A binder for this site on the Rho GTPase-activating protein gacY, from Dictyostelium discoideum, faces a mixed surface. Arginines and lysines, with charged tips and greasy stems, lie among aliphatic side chains and a loop whose backbone offers hydrogen bonds. All structures and binding effects here come from model predictions, not experiments.

The target sequence: APLEDVINRPDNPGEIPVLFEKGIAYLSRRGLQVEGLFRLSGANSQIKSLRQGFDQGEDVDLEDVEDVHTVAGLLKLYLRELPSPLFPFDLYSSFIEISKGEQTKPQKVESLKLLLSLLPPANKALSKHLFKFLGKVIENSSVNKMNSVNLSIVFAPNLLKDKEGNVMDAVADAQFVNQVVQLILDNINILF

The starting antibody Fv: VH: QVQLVQSGAEVKKPGSSVKVSCKASGGTFSDYAMNWVRQAPGQGLEWIGQIIPIFGTANYNAKFQGRVTITVDKSTTTAYMELSSLRSEDTAVYFCARGPYYDFDSGYFDYWGQGTTVTVSS VL: DIQMTQSPSSLSASVGDRVTITCKASQDISSYVAWYQQKPGKAPKFLIYAASSLQSGVPDRFSGSGSGTDFTLTISSLQPEDFATYFCQQYDSYPYTFGQGTKLEIK

The two are predicted to dock like this:
Amino acid sequence: APLEDVINRPDNPGEIPVLFEKGIAYLSRRGLQVEGLFRLSGANSQIKSLRQGFDQGEDVDLEDVEDVHTVAGLLKLYLRELPSPLFPFDLYSSFIEISKGEQTKPQKVESLKLLLSLLPPANKALSKHLFKFLGKVIENSSVNKMNSVNLSIVFAPNLLKDKEGNVMDAVADAQFVNQVVQLILDNINILF
Amino acid sequence: QVQLVQSGAEVKKPGSSVKVSCKASGGTFSDYAMNWVRQAPGQGLEWIGQIIPIFGTANYNAKFQGRVTITVDKSTTTAYMELSSLRSEDTAVYFCARGPYYDFDSGYFDYWGQGTTVTVSS
Amino acid sequence: DIQMTQSPSSLSASVGDRVTITCKASQDISSYVAWYQQKPGKAPKFLIYAASSLQSGVPDRFSGSGSGTDFTLTISSLQPEDFATYFCQQYDSYPYTFGQGTKLEIK
Repeated sequence: APLEDVINRPDNPGEIPVLFEKGIAYLSRRGLQVEGLFRLSGANSQIKSLRQGFDQGEDVDLEDVEDVHTVAGLLKLYLRELPSPLFPFDLYSSFIEISKGEQTKPQKVESLKLLLSLLPPANKALSKHLFKFLGKVIENSSVNKMNSVNLSIVFAPNLLKDKEGNVMDAVADAQFVNQVVQLILDNINILF
Repeated sequence: QVQLVQSGAEVKKPGSSVKVSCKASGGTFSDYAMNWVRQAPGQGLEWIGQIIPIFGTANYNAKFQGRVTITVDKSTTTAYMELSSLRSEDTAVYFCARGPYYDFDSGYFDYWGQGTTVTVSS
Repeated sequence: DIQMTQSPSSLSASVGDRVTITCKASQDISSYVAWYQQKPGKAPKFLIYAASSLQSGVPDRFSGSGSGTDFTLTISSLQPEDFATYFCQQYDSYPYTFGQGTKLEIK
């Protein structure tokens, strides 16, 4: 379902999907010190089952989930399966141009601030919650081993993708997609 | 054409170490996980661990934790598996095997190396 | 660890026969199963992923089915080159595990 539709459901009281709200809460309590958070895989079948429960409007209780990587995987799966990426298709070129450009880092951050302001309200709200949480993951990177470089590699393909889907262009652009997400991760306090 | 070419057979004494190499060609090295799988004589297949080159980090079957190190050299597109404190039950053919690394569509092994026989005997 | 149990451990069949090999997982793994063919002295050859998706270049006489805990590899009309050992593998969660193998011999 489109993000906007999920946010407007009666069973979704907050400004972000309840799946994300519960997932972030779980990982804030149990995941920040876990090595390889978001990089290591949970059980794929369990991730799908949890996703289906949220999609059906069930009151899913993540506290029964023992494997932290399963809850991390749930969040990644949600982002990946959005009909339109969190950073929408029509902004893809604009994000890539920032990473390809010769501007200084402060200038790129100003461009990112403007670009993020163009996100639809639901996308903007989810981005804020996600990236503020990823900032906490980075703060614990000495233990969990997940710095901004690692998180950018994990999240970039789940956050933005080219609508045209050309394999050769996707390979050529991969470093720039990772770089722009890393730049966001390095400047969370300014951008959110 | 994807190819995985492994180093040659090794004969080792108990207590020593072996390092097997696996050179990849014909694909995008950093987009795939490199896995190591062994097969003792007349036995089934056993997954040892993997490395995902873009992260440069490995994860291991707990059975081998503490004895195995998997590494990669991106410049030569070569993966390595080193197994230490060798015992006779480590006698096996050791395969490298790659598979896609993409969230939720990964964990199978689409290309395999030819295998490296490691014999541990006194 | 998820255990994969294949049956039968071996079977004899003739060219042209239909053969079915089963694989049972110790827990629900949805459809995260792959199948491999291995001939003596050779590396395994990848056949099927996602329980039923045939890899490019694999003959259509091979098929897979199943979900949850019970999975099946079927060869609809055996050819001489199909006599080999077959392995299932789960990739639902770490560590990845294989069935013990099914040896398919000429009768």

Numbering is sequential along each chain. Antibody residues are labelled heavy or light, and unlabelled residues belong to the target.

Initially, heavy F55 in CDR-H2 rests against R39, N150, I153 and V154. In CDR-H3, heavy F104 lies on I47, G73, K76, L77 and R80, while heavy D103 and heavy D105 form salt bridges with K76 and R80 respectively. The light chain meets the stretch from S41 to S45.

The first candidate combines heavy N59→W in CDR-H2 with heavy D105→W, for a large predicted loss. The original residues touch L40 and pair with R80 respectively. The new complex cannot be modelled reliably, so the cause remains open.

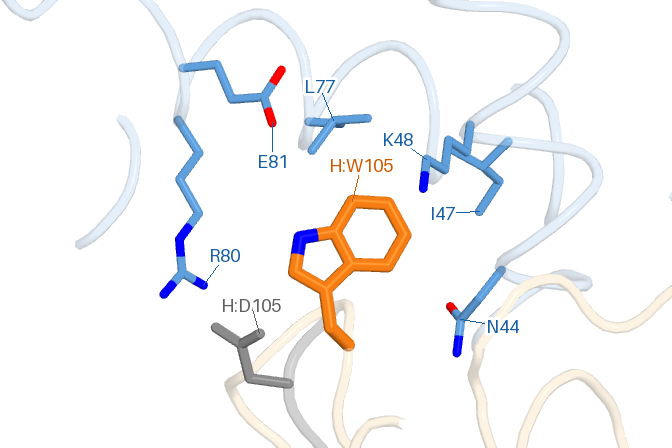
Heavy D105→W near N44, K48, L77 and R80, with the old side chain gray, the new one orange and target residues blue. These views use one predicted model apiece and draw its polar contacts as dashes; some don't hold up in repeat predictions, and the text doesn't count them.

Heavy D105→E ranks slightly lower than the start. Glutamate keeps the charge but loses the R80 salt bridge and only grazes N44, suggesting that the longer acid fits that pairing poorly.

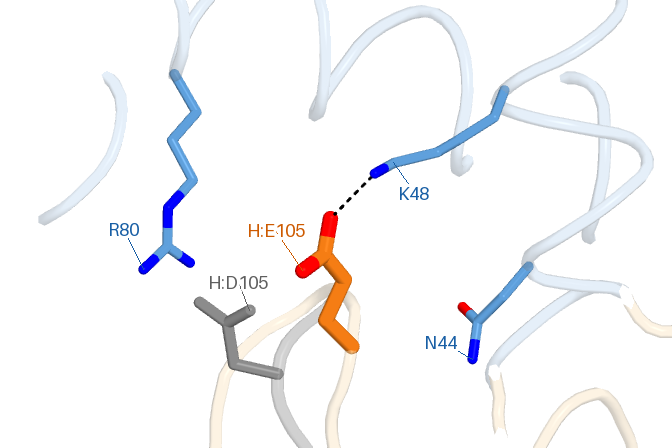
Heavy D105→E with N44, K48 and R80.

With heavy D105→H, the antibody is expected to be a weaker binder. Histidine finds no lasting partner, and heavy D103 switches its salt bridge from K76 to R80. The net loss of charge pairing may account for the result.

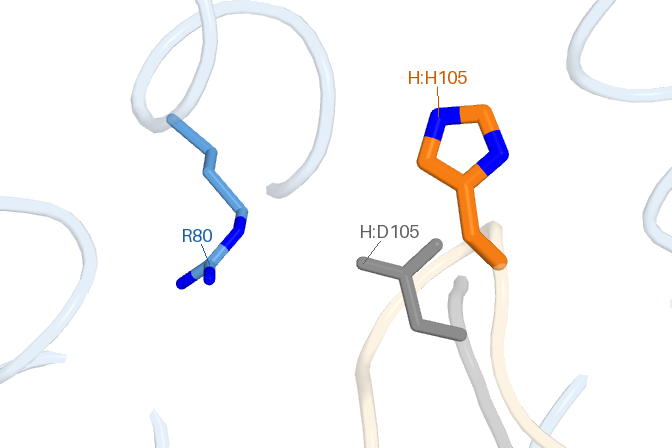
Heavy D105→H beside R80.

Pairing heavy T57→E in CDR-H2 with heavy D105→E gives a predicted gain, and this candidate becomes the running best. Since the latter replacement is slightly unfavorable alone, the benefit appears to come from heavy E57. Its contacts do not explain why: it stays against R39, but loses threonine's hydrogen bond and sits near the like-charged E35.

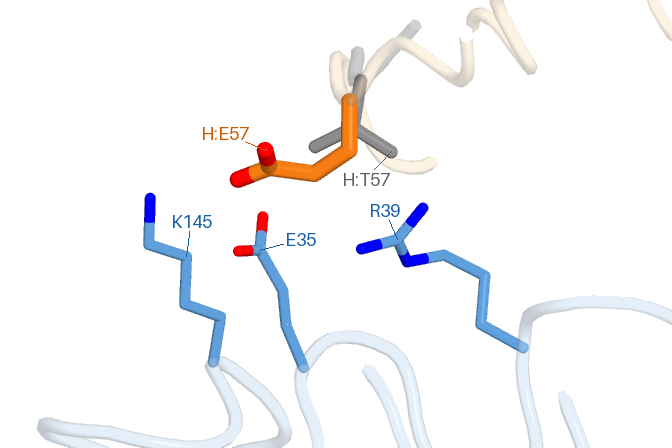
Heavy T57→E among E35, R39 and K145.

The next candidate, heavy D31→Y in CDR-H1 with heavy E57→T and heavy F104→W, is inferior by the score. The tyrosine reaches A174 and the threonine regains its hydrogen bond to R39, while the tryptophan keeps L77 but loses R80. Undoing heavy E57 may contribute, though the effects are not separable.

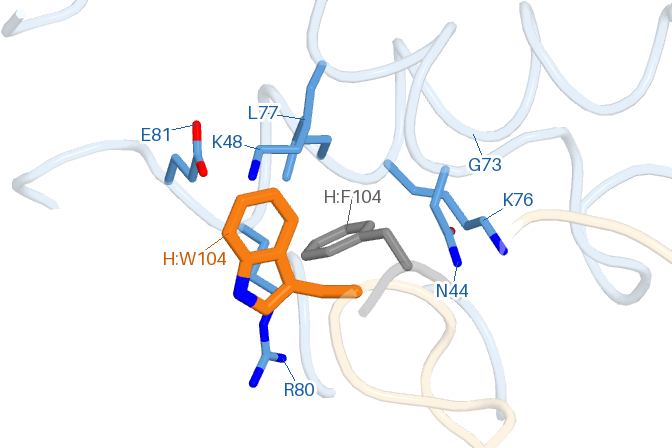
Heavy F104→W with G73, K76, L77 and R80.

Heavy E57→T, heavy E105→W and heavy S106→T together bring a slight predicted loss. In CDR-H3, both old residues merely brush N44. Now the tryptophan covers N44, I47, K48 and L77, and heavy T106 hydrogen-bonds to N44 through its backbone. These richer contacts do not account for the decline.

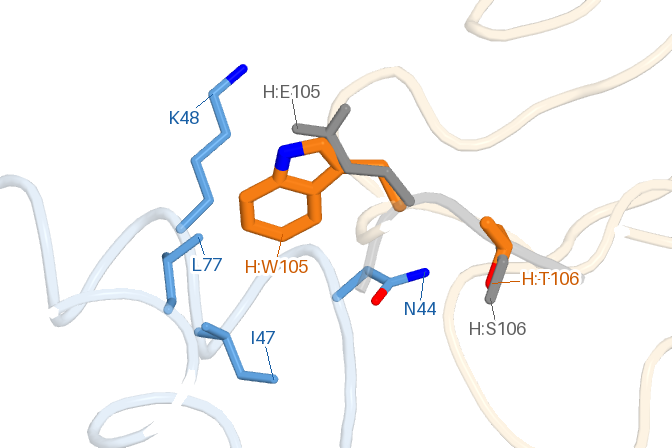
Heavy E105→W and heavy S106→T with N44, I47, K48 and L77.

Heavy E105→W alone ranks about level with the running best and is not kept. The indole settles against N44, K48 and L77 without evident benefit. By comparison, the previous loss probably stems from one or both threonines.

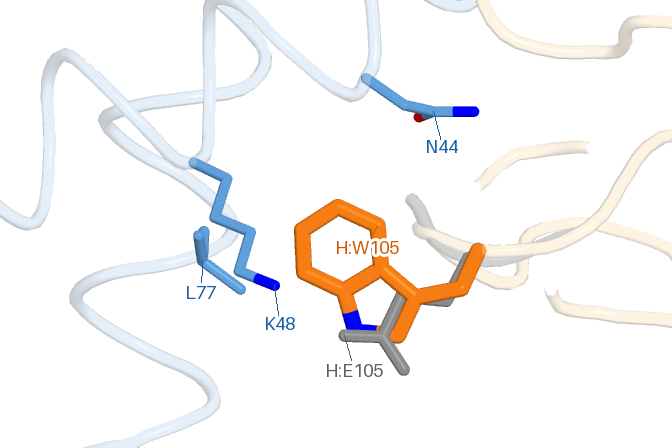
Heavy E105→W with N44, K48 and L77.

In CDR-L3, light S93→R is predicted to stabilize the complex and is carried forward. Arginine preserves serine's contact with A43 and adds a hydrogen bond to S45, while light Y32 gains contact with K48. The longer reach of this hydrogen-bond donor plausibly helps secure the start of the target helix.

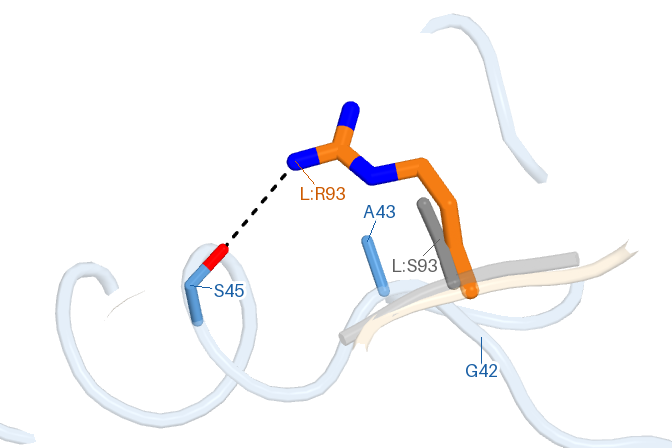
Light S93→R with G42, A43 and S45.

Heavy Q50→Y in CDR-H2, combined with heavy E105→W, ranks far lower. Neither old residue holds the target steadily in the running best. The tyrosine skims L40 and the tryptophan meets L77 and R80, but heavy F55 loses V154, heavy N59 loses L40 and heavy F104 loses G73. Because the tryptophan was neutral earlier, the likelier cause is the tyrosine disturbing its neighbors.

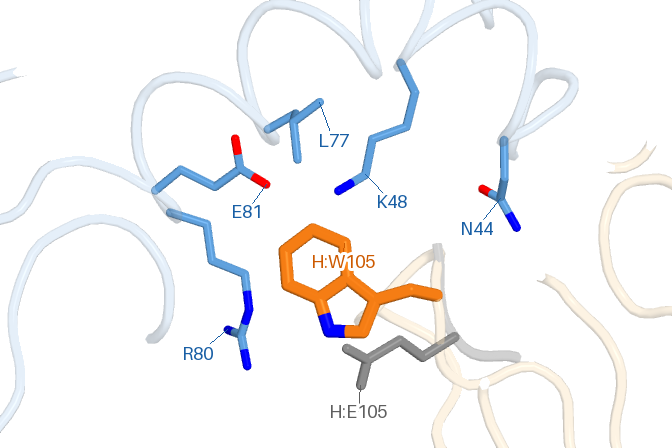
Heavy E105→W with N44, K48, L77, R80 and E81.

A candidate carrying heavy A33→S, heavy I52→Y, heavy F104→Y and light L54→R leaves predicted binding essentially unchanged. Of these, only heavy Y104 engages the target. It retains much of phenylalanine's packing and adds hydrogen bonds to S41, N44, R80 and the L77 backbone. Burying polar groups costs hydration, which may offset the new bonds.

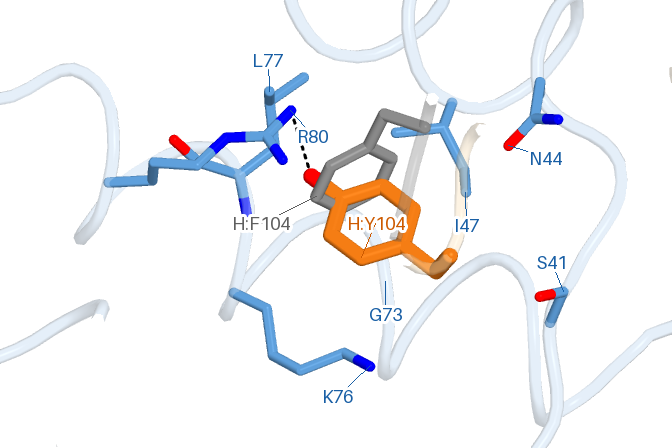
Heavy F104→Y with S41, N44, L77 and R80, the old binder overlaid on the new pose.

Heavy I52→Y with heavy E105→W also makes little difference by the score, so the running best stands. The CDR-H2 tyrosine, like the isoleucine, has no stable target contact. The tryptophan again lies on N44, K48 and L77, while light Y32 loses K48.

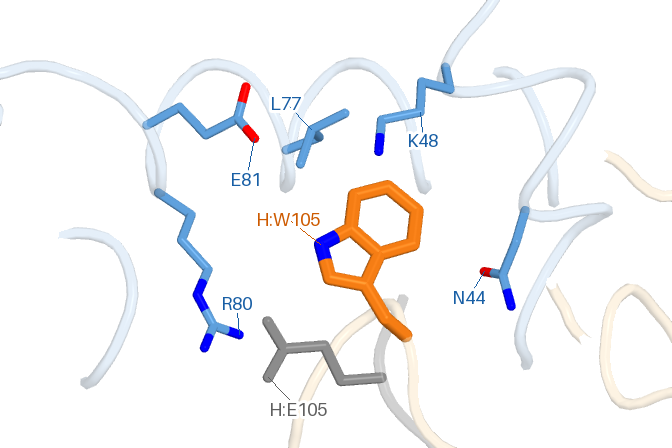
Heavy E105→W shown with N44, K48, L77 and R80.

Heavy D31→Y, heavy F104→T, heavy E105→W and light S31→D yield a slight predicted gain, and all enter the running best. The pose shifts. The small threonine hydrogen-bonds to K76 and, through its backbone, S41. The tryptophan takes over phenylalanine's contacts with K76, L77 and R80, and its backbone bonds to N44.

Previously unengaged positions also join in: heavy Y31 rests on I153 and hydrogen-bonds to N178, and light D31 in CDR-L1 forms a salt bridge with K48. Shrinking heavy 104 may make room for the neighboring indole, but no single replacement can be credited.

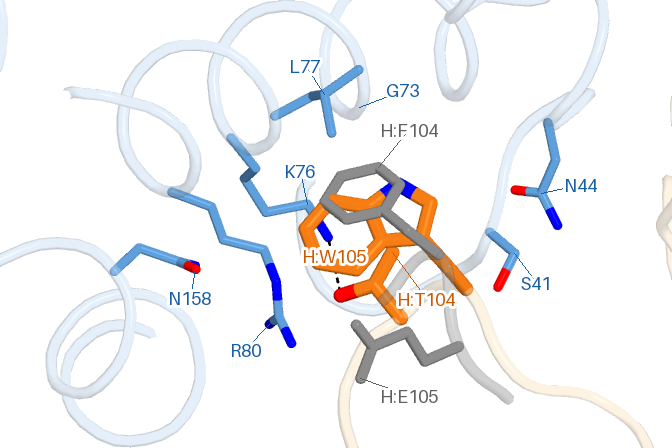
Heavy F104→T and heavy E105→W with S41, N44, K76, L77 and R80, the old binder overlaid on the new pose.

Heavy G27→Y, heavy W105→Y and light L54→R probably rank lower. Heavy 27 and light 54 lack steady target contacts before and after. Heavy Y105 gives up the indole's broad packing and only grazes K48, while heavy T104 loses its hydrogen bonds. The smaller ring may anchor this loop less well.

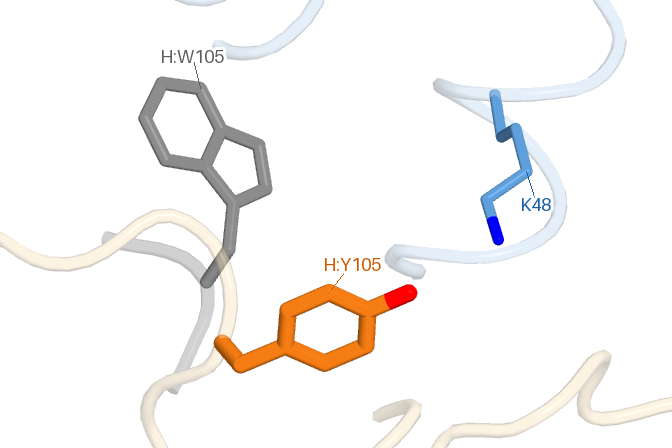
Heavy W105→Y near K48, the old binder overlaid on the new pose.

Heavy F55→W is predicted to destabilize the complex. Tryptophan keeps R39, I153 and V154 but loses N150. Although heavy E57 gains a salt bridge to R39, heavy Y31 loses N178 and heavy N59 loses L40, suggesting that the bigger ring unsettles the surrounding fit.

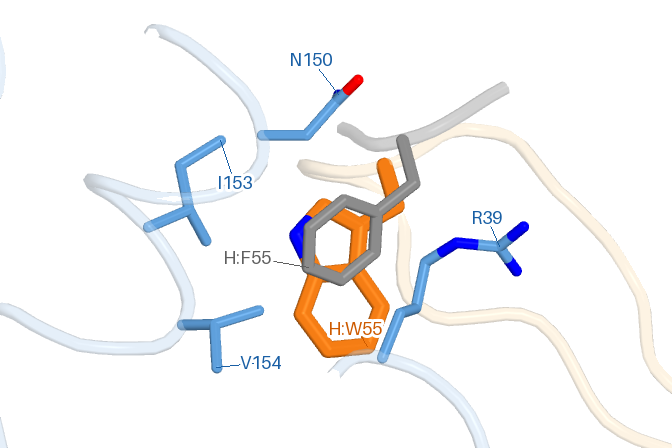
Heavy F55→W with R39, N150, I153 and V154.

Heavy E57→Y, heavy N59→M and light S30→D produce no clear predicted change and are not adopted. The tyrosine stays on R39 without the like-charge pairing with E35, methionine has a more tenuous hold on L40, and aspartate turns a hydrogen bond with K48 into a salt bridge. Contacts with N150 and N178 disappear elsewhere, so gains and losses may cancel.

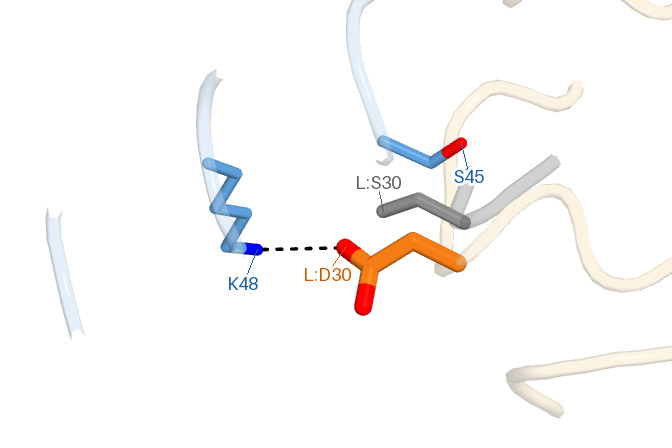
Light S30→D with S45 and K48.

The overall best carries heavy D31→Y, heavy T57→E, heavy F104→T, heavy D105→W, light S31→D and light S93→R. Its interface is modelled with confidence, and it is expected to be a much stronger binder than the start.

Its sequence: VH: QVQLVQSGAEVKKPGSSVKVSCKASGGTFSYYAMNWVRQAPGQGLEWIGQIIPIFGEANYNAKFQGRVTITVDKSTTTAYMELSSLRSEDTAVYFCARGPYYDTWSGYFDYWGQGTTVTVSS VL: DIQMTQSPSSLSASVGDRVTITCKASQDISDYVAWYQQKPGKAPKFLIYAASSLQSGVPDRFSGSGSGTDFTLTISSLQPEDFATYFCQQYDRYPYTFGQGTKLEIK

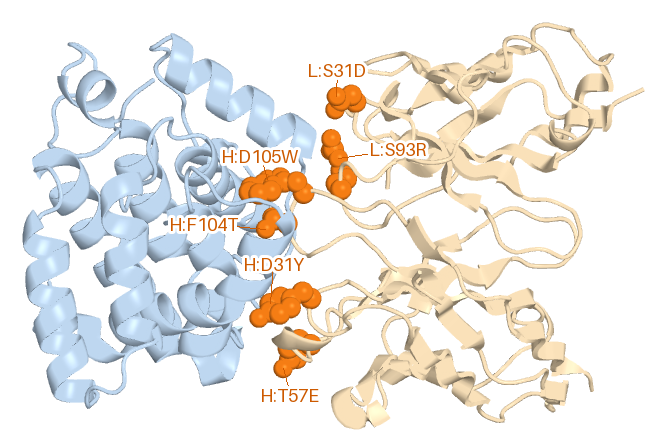
The whole final complex, with the target pale blue, the binder pale orange and side chains that differ from the start as orange spheres.

For this target, the predictions favor aromatic packing surrounded by well-placed polar groups. Heavy 55 suits phenylalanine better than tryptophan against R39, I153 and V154. Heavy 57 prefers glutamate to threonine, for unclear reasons, and light 93 benefits from a long donor that reaches S45, alongside light Y91 and light D92 holding N44. Supported only as a group are a small polar residue at heavy 104, tryptophan at heavy 105 across K76, L77 and R80, tyrosine at heavy 31, and an acid at light 31 facing K48.

The predictions argue against histidine at heavy 105 and, from combined replacements only, against bulky aromatics at heavy 50 or heavy 59. They also discourage adding contacts for their own sake, since a side chain that touches more of gacY often leaves predicted binding no better.